Researcher: The target is a bacterial NmrA-like domain-containing protein: MIRAAMKDVHGVFSVLPGDLAEADEVRFGCAIADLAVESGVAHLVYSSGASVGEKLTGVARFDAKPRIEAHVRALPITATIVRPMIFMEMLVRPMYGLDEDRYTFFLRPDQSMQLIAVEDIGKFVAALFADRERFGGETLKIASDTVTGRDLEAFFSEAAGRPIAYTRFPEEVLAGNPDLGQMAASLEDGP

The starting design is a 64-residue minibinder: MIKVEKKTIKVNGKDRTVTEIYIEGYGITAIAFDDDLDLDSEEQQEFLEEAVNELYEVLLELEE

Backbone model:
């Protein structure tokens, strides 16, 4: 059944759910890449993440993607790894406080962040598949815009018609939550 | 645990065959495109754009 469904497949775009346990994310991410090789796929595009760095972090949900990237790079297939930056859609999750007078996020107010809109990801990915020769073997960060926390403060305040202050998460909050702390650490040295 | 299924979807009013790869209990996690696509055409690029965007929209709804 799998071989019949994969017959005549040219390209595979792979992205894993964020709520998988690290071991399952690695296993499934590698298995999908292996399936692409076994099926004779011409071009694999793997979606990684904004927080992937040079070495493992020790925080489970942050270490799956680097391991999958390494596996994909070792496979005998033309592959492109994309790293979407911070999703614009993530900014409006209730935990950051957009519906209040104080918005709290991972970066300092004067720090630059790269954002990506979901509607733009498809444009990037389609362009990658359209030029396999140019993009095969590449690892690429993709973003729609670059802003600061102060830019977000102004934008949110204007859109809401009321002042919304932008702040960074307090250090004790980051220290008390490994996922928040690791996200902040991964973004500390961003552009 | 991984399942693969060919499906017909509509892209720009036209039927297209895609192969969905999904994990039982978690949903779609990869999309495969067959070799009858002319990847240099604007129509086929729009097809890939829509398919990829839809996948991310579903995945974002599943994340917290």
């Amino acid at each position: 059944m799998i071989r019949a469904a994969m017959k005549d497949v040219h390209g595979v775009f792979s992205v894993l759910p964020g709520d998988l346990a690290e071991a399952d994310e690695v296993r499934f991410g590698c298995a999908i890449a292996d399936l692409a090789v076994e099926s004779g796929v011409a071009h694999l595009v793997y979606s990684s993440g904004a927080s992937v760095g040079e070495k493992l972090t020790g925080v489970a949900r942050f270490d799956a993607k680097p391991r999958i990237e390494a596996h994909v790079r070792a496979l005998p297939i033309t592959a492109t790894i994309v790293r979407p930056m911070i999703f614009m859609e993530m900014l409006v999750r209730p935990m950051y406080g957009l519906d209040e007078d104080r918005y709290t996020f991972f970066l300092r107010p004067d720090q630059s962040m790269q954002l990506i809109a979901v509607e733009d990801i498809g444009k990037f990915v389609a362009a990658l598949f359209a030029d396999r020769e140019r993009f095969g073997g590449e690892t690429l960060k993709i973003a729609s815009d670059t802003v600061t926390g102060r830019d977000l403060e102004a934008f949110f305040s204007e859109a809401a018609g009321r002042p919304i202050a932008y702040t960074r998460f307090p250090e004790e909050v980051l220290a008390g939550n490994p996922d928040l702390g690791q996200m902040a650490a991964s973004l500390e040295d961003g552009p | 645990m991984i399942k693969v299924e060919k499906k017909t979807i509509k892209v720009n009013g036209k039927d297209r065959t895609v192969t969905e790869i999904y994990i039982e209990g978690y949903g779609i996690t990869a999309i495969a495109f067959d070799d009858d696509l002319d990847l240099d055409s604007e129509e086929q690029q729009e097809f890939l754009e829509e398919a990829v965007n839809e996948l991310y929209e579903v995945l974002l709804e599943l994340e917290e």

How does it sit?

Modeller: Every structure and outcome here is a prediction; none of these binders has been made or assayed. The binder's third strand pairs with the target's backbone from H10 to V15. Its helix lies across target F13, V15 and the V118 to F129 stretch, while its first two strands reach target A5, M6, F28 and I32. This design is our first template, the running best against which each variant is compared.

Researcher: What does V4R/L48A do?

Modeller: It ranks worse. In the first strand, arginine trades valine's contacts with target I2, A5 and M6 for L35, and nearby hydrogen bonds to target A5 disappear. In the helix, alanine keeps target A126 but no longer reaches F129. Either swap could be responsible.

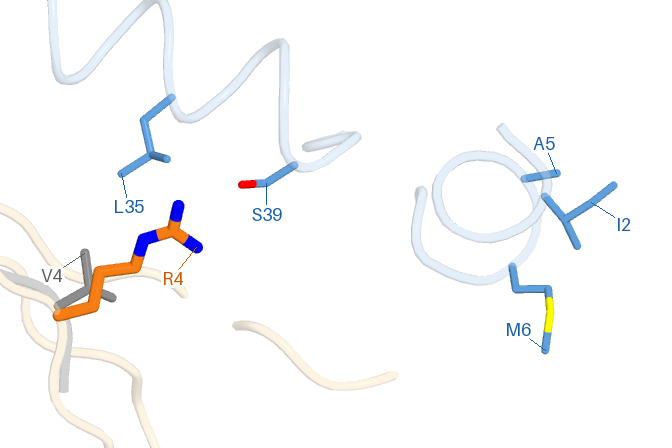
V4R near target I2, A5, M6 and L35, with the old side chain gray, the new one orange and target residues blue. Here and below, any dashes link polar atoms that lie close in one sampled model; some don't hold up in repeat predictions, and the text doesn't count them.

Researcher: And T29N/D34N/V52R?

Modeller: Far less likely to bind, by the model, with no reliable placement on the target. Binder T29 had paired with target V15, and D34 only grazed the surface. Binder V52 sat against target F13, I121, G122 and V125, a nonpolar pocket that probably suits arginine poorly, though the swaps cannot be separated.

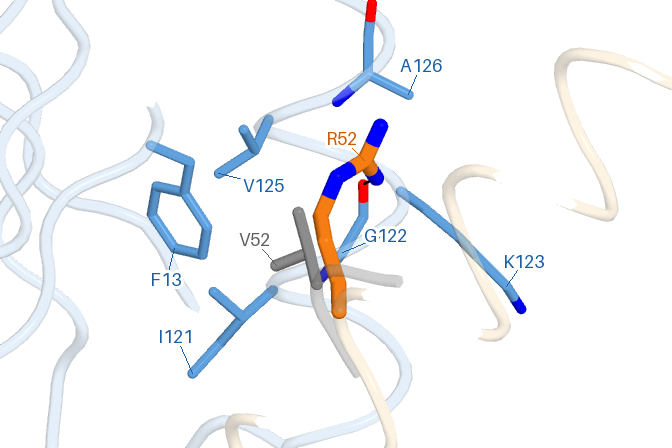
V52R with target F13, I121, G122 and V125.

Researcher: How about Y26F/L62A/E64D?

Modeller: The ranking hardly moves. Phenylalanine, in the third strand, keeps target D19 and L20 but loses P17. Binder position 62 only brushes target D19 either way, and the terminal aspartate gains a salt bridge to target R93 without net benefit.

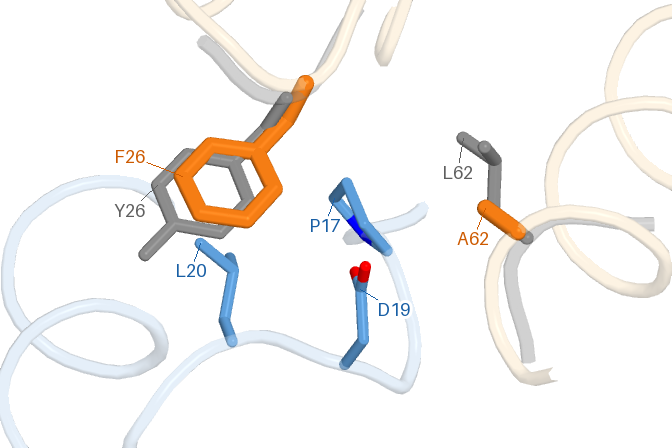
Y26F and L62A with target P17, D19 and L20.

Researcher: What about D34M/E57R/E64A?

Modeller: It ranks about level. Methionine, at the third strand's end, settles against target D8, while binder K6 loses its hydrogen bond to target A5. Binder positions 57 and 64 make glancing contact at most, which may explain their tolerance.

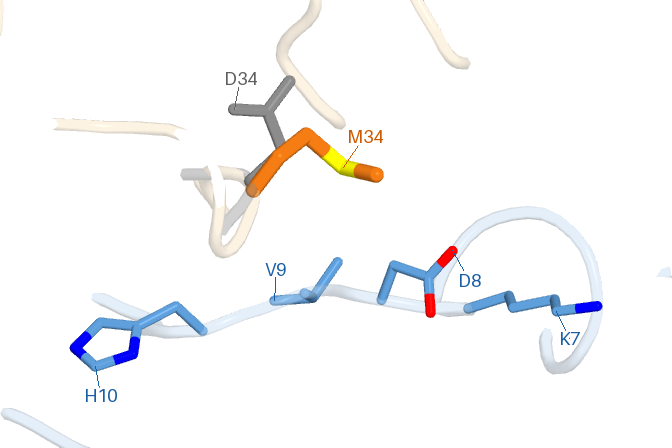
D34M beside target K7, D8, V9 and H10.

Researcher: And V4T/E64Q?

Modeller: About as likely to bind as the template, by the model. Threonine gives up valine's packing on target I2, A5 and M6, and the terminal glutamine gains a backbone hydrogen bond to target R93. That valine packing seems dispensable.

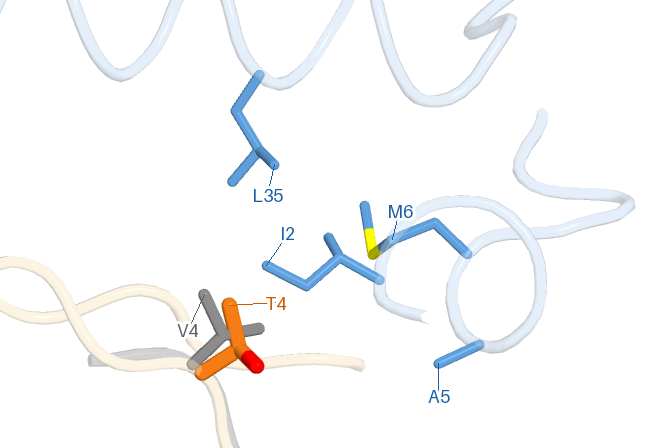
V4T near target I2, A5, M6 and L35.

Researcher: Does M1Y/E64K change anything?

Modeller: The rank is much the same, so the starting design remains the template. Both swaps lie at the binder's ends: tyrosine skims target F28 as methionine did, and neither glutamate nor lysine holds a lasting contact.

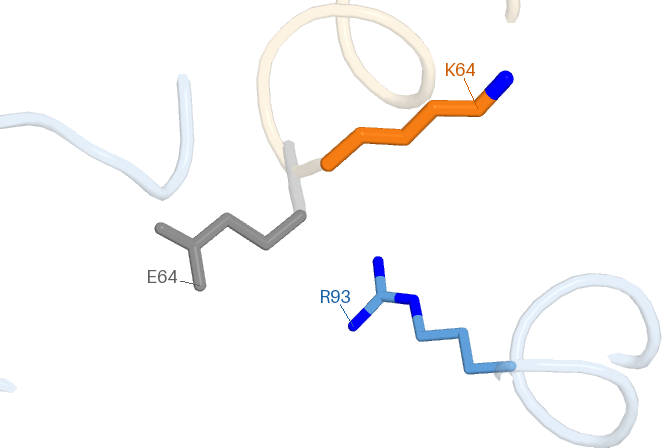
E64K with target R93.

Researcher: What happens with T29A/Q44R?

Modeller: This ranks better and becomes the template. Alanine drops threonine's packing on target L16 but keeps the pairing with V15, and its backbone hydrogen-bonds to target S14. Binder I23 now meets target P17, while R44 just grazes target H10. A smaller side chain may let the strand seat more closely, though R44 could also contribute.

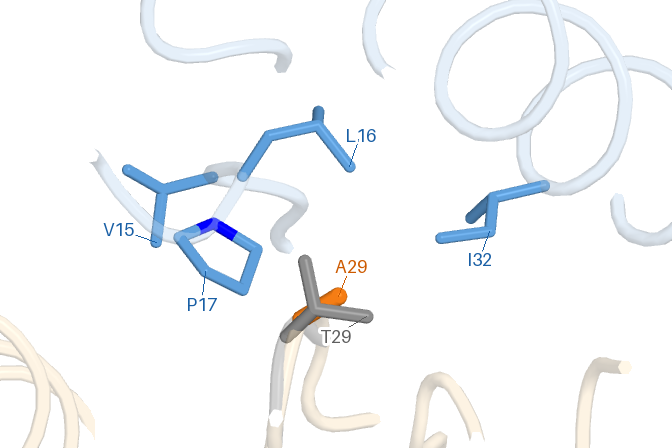
T29A with target V15, L16, P17 and I32.

Researcher: And Y26L/A29Y?

Modeller: The variant ranks worse. Leucine contacts target F28 in place of P17, D19 and L20. The new tyrosine keeps the V15 pairing and covers target L16 and P17, but the bond to S14 goes, as does binder I23's contact with P17. The ring may crowd this spot, or the old tyrosine may be missed.

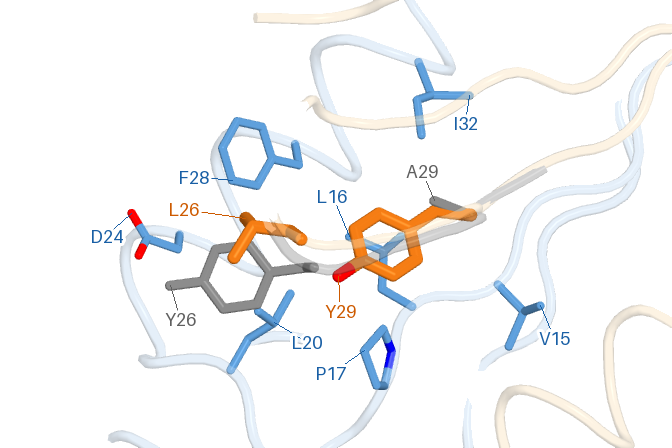
A29Y and Y26L with target V15, L16, P17, L20 and F28.

Researcher: How does D34P/L48Q fare?

Modeller: It is more likely to bind, by the model, and both swaps carry forward. Proline, like aspartate, lightly touches target D8 to H10. Glutamine preserves leucine's packing on target A126 and F129, which alanine could not, so reach may matter more than hydrophobicity there. These similar contacts leave the gain unexplained.

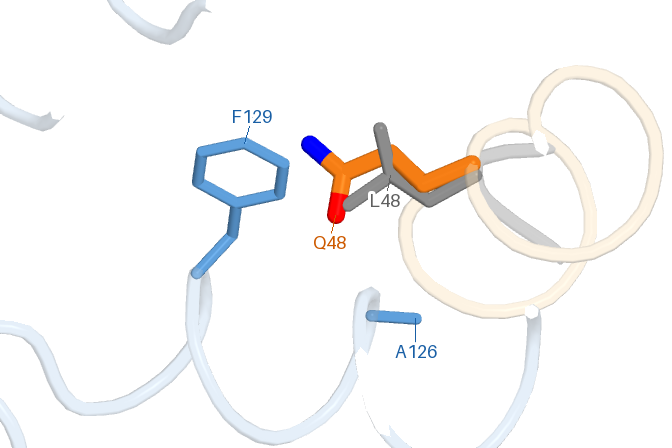
L48Q with target A126 and F129.

Researcher: What of A32R/L55Q/Y56E?

Modeller: It ranks far worse. On the strand, arginine moves from target V9 to V12 and bonds to the backbone of S39. On the helix, glutamine retains target F13 and V15. Glutamate keeps target F13 and I121 but loses V15, F87 and tyrosine's hydrogen bond to S47. Placing charges against nonpolar surface is a plausible cost.

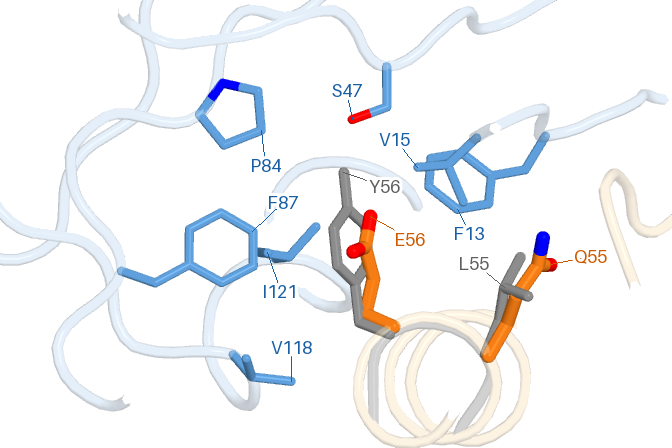
Y56E and L55Q with target F13, V15, S47, F87 and I121.

Researcher: And I21S/F33G?

Modeller: By the model, it is far less likely to bind, and its position becomes uncertain. Binder I21 had rested on target M6 and I32, while F33 paired with target H10 and G11 and lay against F129. Both swaps strip away hydrophobic bulk, and glycine may also loosen the strand.

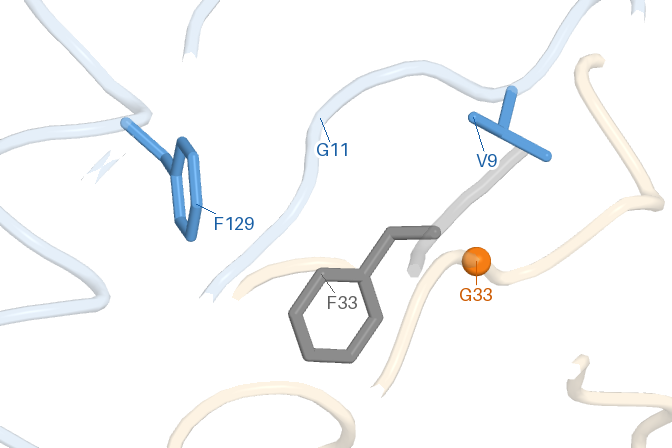
F33G with target V9, G11 and F129.

Researcher: What does I28P/I31V/D35K give?

Modeller: A better rank, making it the template. Valine keeps isoleucine's backbone pairing with target F13 and now packs against that residue too. Proline stays in slight contact with target V15 and P17, and lysine retains the contacts with D8 and H10. Binder K6 loses its hold on target A5 and K7. Valine's fit may help, as might removing a negative charge beside target D8, but neither is isolated.

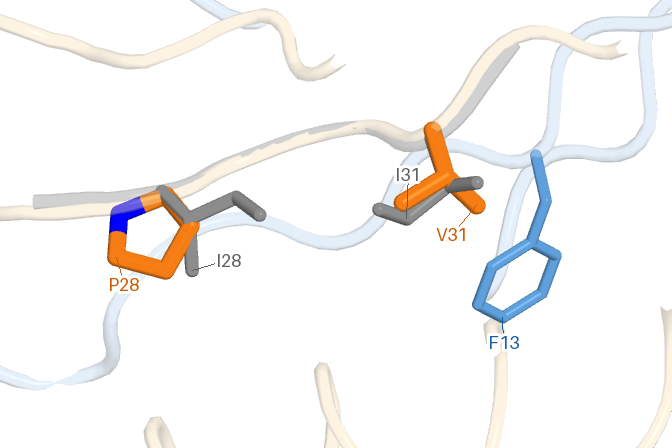
I31V and I28P with target F13.

Researcher: How about A30S/A32V/V52E?

Modeller: That ranks far worse, although serine adds a hydrogen bond to target S14 and the new valine reaches V12 as well as V9. Glutamate loses target I121 and puts a charge against F13 and V125, while binder Q48 slips off target F129. As with arginine, burying charge at 52 is a likely problem, but the strand swaps may share the blame.

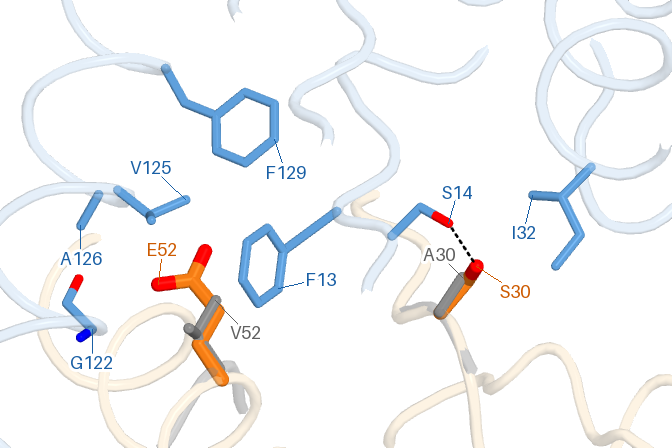
V52E and A30S with target F13, S14, G122 and V125.

Researcher: And V4T/L37D/Y56N?

Modeller: The model finds it more likely to bind, so it takes over as the template. Threonine keeps only target M6, and loop position 37 stays clear of the target. Asparagine keeps F13 but surrenders tyrosine's contacts with target V15, S47, F87 and I121. Elsewhere, binder I2 gains target I32 and binder A32 gains M6. The cause is unclear, but the earlier A32R/L55Q/Y56E result probably reflects more than losing the ring.

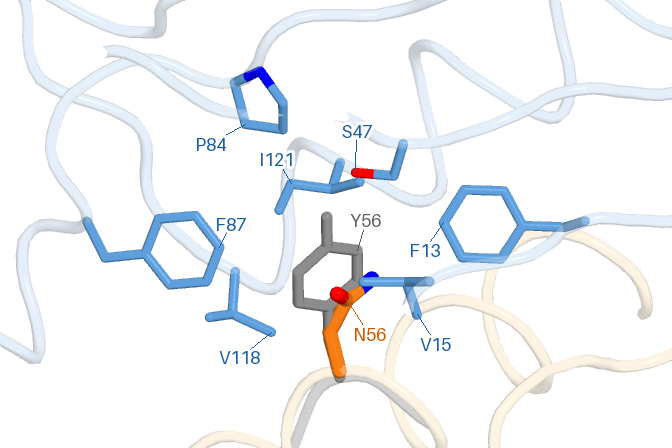
Y56N with target F13, V15, S47, F87 and I121.

Researcher: What about P34Y/E49K/L59E?

Modeller: It ranks about the same and is not kept. Tyrosine takes over contacts with target D8 and V9 from binder K35. On the helix, lysine still lies against target G122 and K123, and glutamate against V15 and P17. These positions appear to accept charge, at least in this combination.

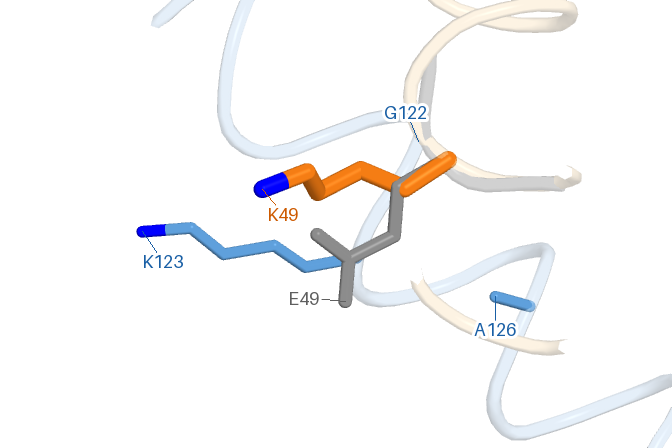
E49K with target G122, K123 and A126.

Researcher: And A29L/A30S/F33S?

Modeller: It ranks far worse, with no dependable bound arrangement. All the swaps fall on the pairing strand, where binder A29 bonded to target S14 and V15, A30 touched S14, and F33 met F129. Added bulk at 29 and the missing ring at 33 both echo earlier setbacks, as does serine at 30.

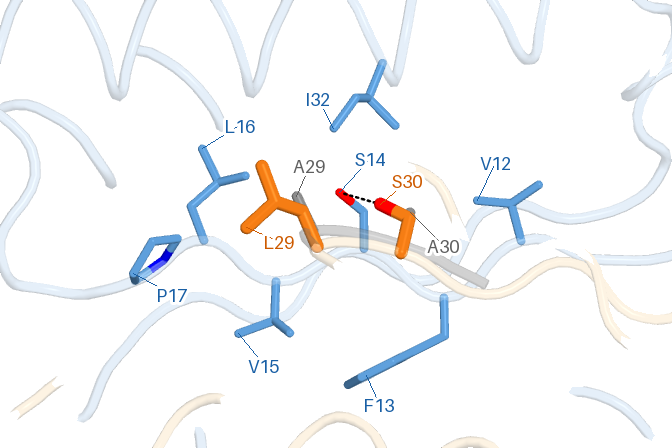
A29L and A30S with target F13, S14, V15, L16 and P17.

Researcher: Which design is best overall?

Modeller: The one carrying V4T/I28P/T29A/I31V/D34P/D35K/L37D/Q44R/L48Q/Y56N. It ranks far better than the start, and its predicted interface is confident.

Its sequence is: MIKTEKKTIKVNGKDRTVTEIYIEGYGPAAVAFPKDDDLDSEERQEFQEEAVNELNEVLLELEE

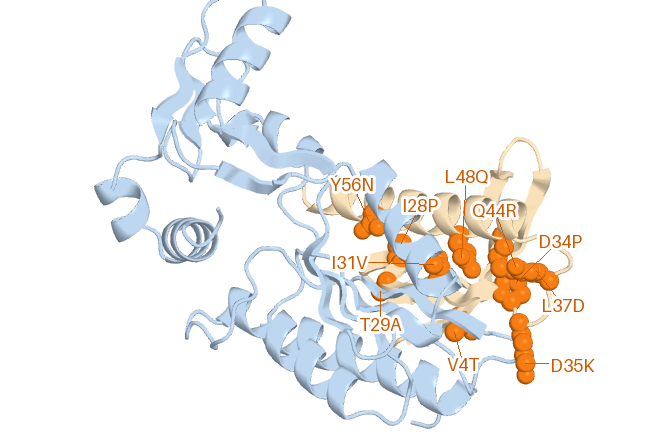
The whole final complex, with the target pale blue, the binder pale orange and side chains that differ from the start as orange spheres.

Researcher: So what does this target want from a binder?

Modeller: The predictions favor a strand paired with target H10 to V15, with alanines at binder 29, 30 and 32, valine at 31, and phenylalanine at 33 against target F129. Binder I21 supplies hydrophobic cover for target M6 and I32.

On the helix, they favor a compact nonpolar residue at 52 against target F13, I121 and V125, leucine at 55, and enough length at 48 to reach target F129. Neutral asparagine serves at 56. Binder L60 against target F87 and the salt bridge from binder E63 to target R93 persist, though neither was varied. The binder's termini and position 34 appear permissive.

They disfavor charge at 32, 52 or 56, bulk at 29, serine at 30, and shrinking 21 or 33. Each of these came with other swaps, so the individual preferences remain inferences.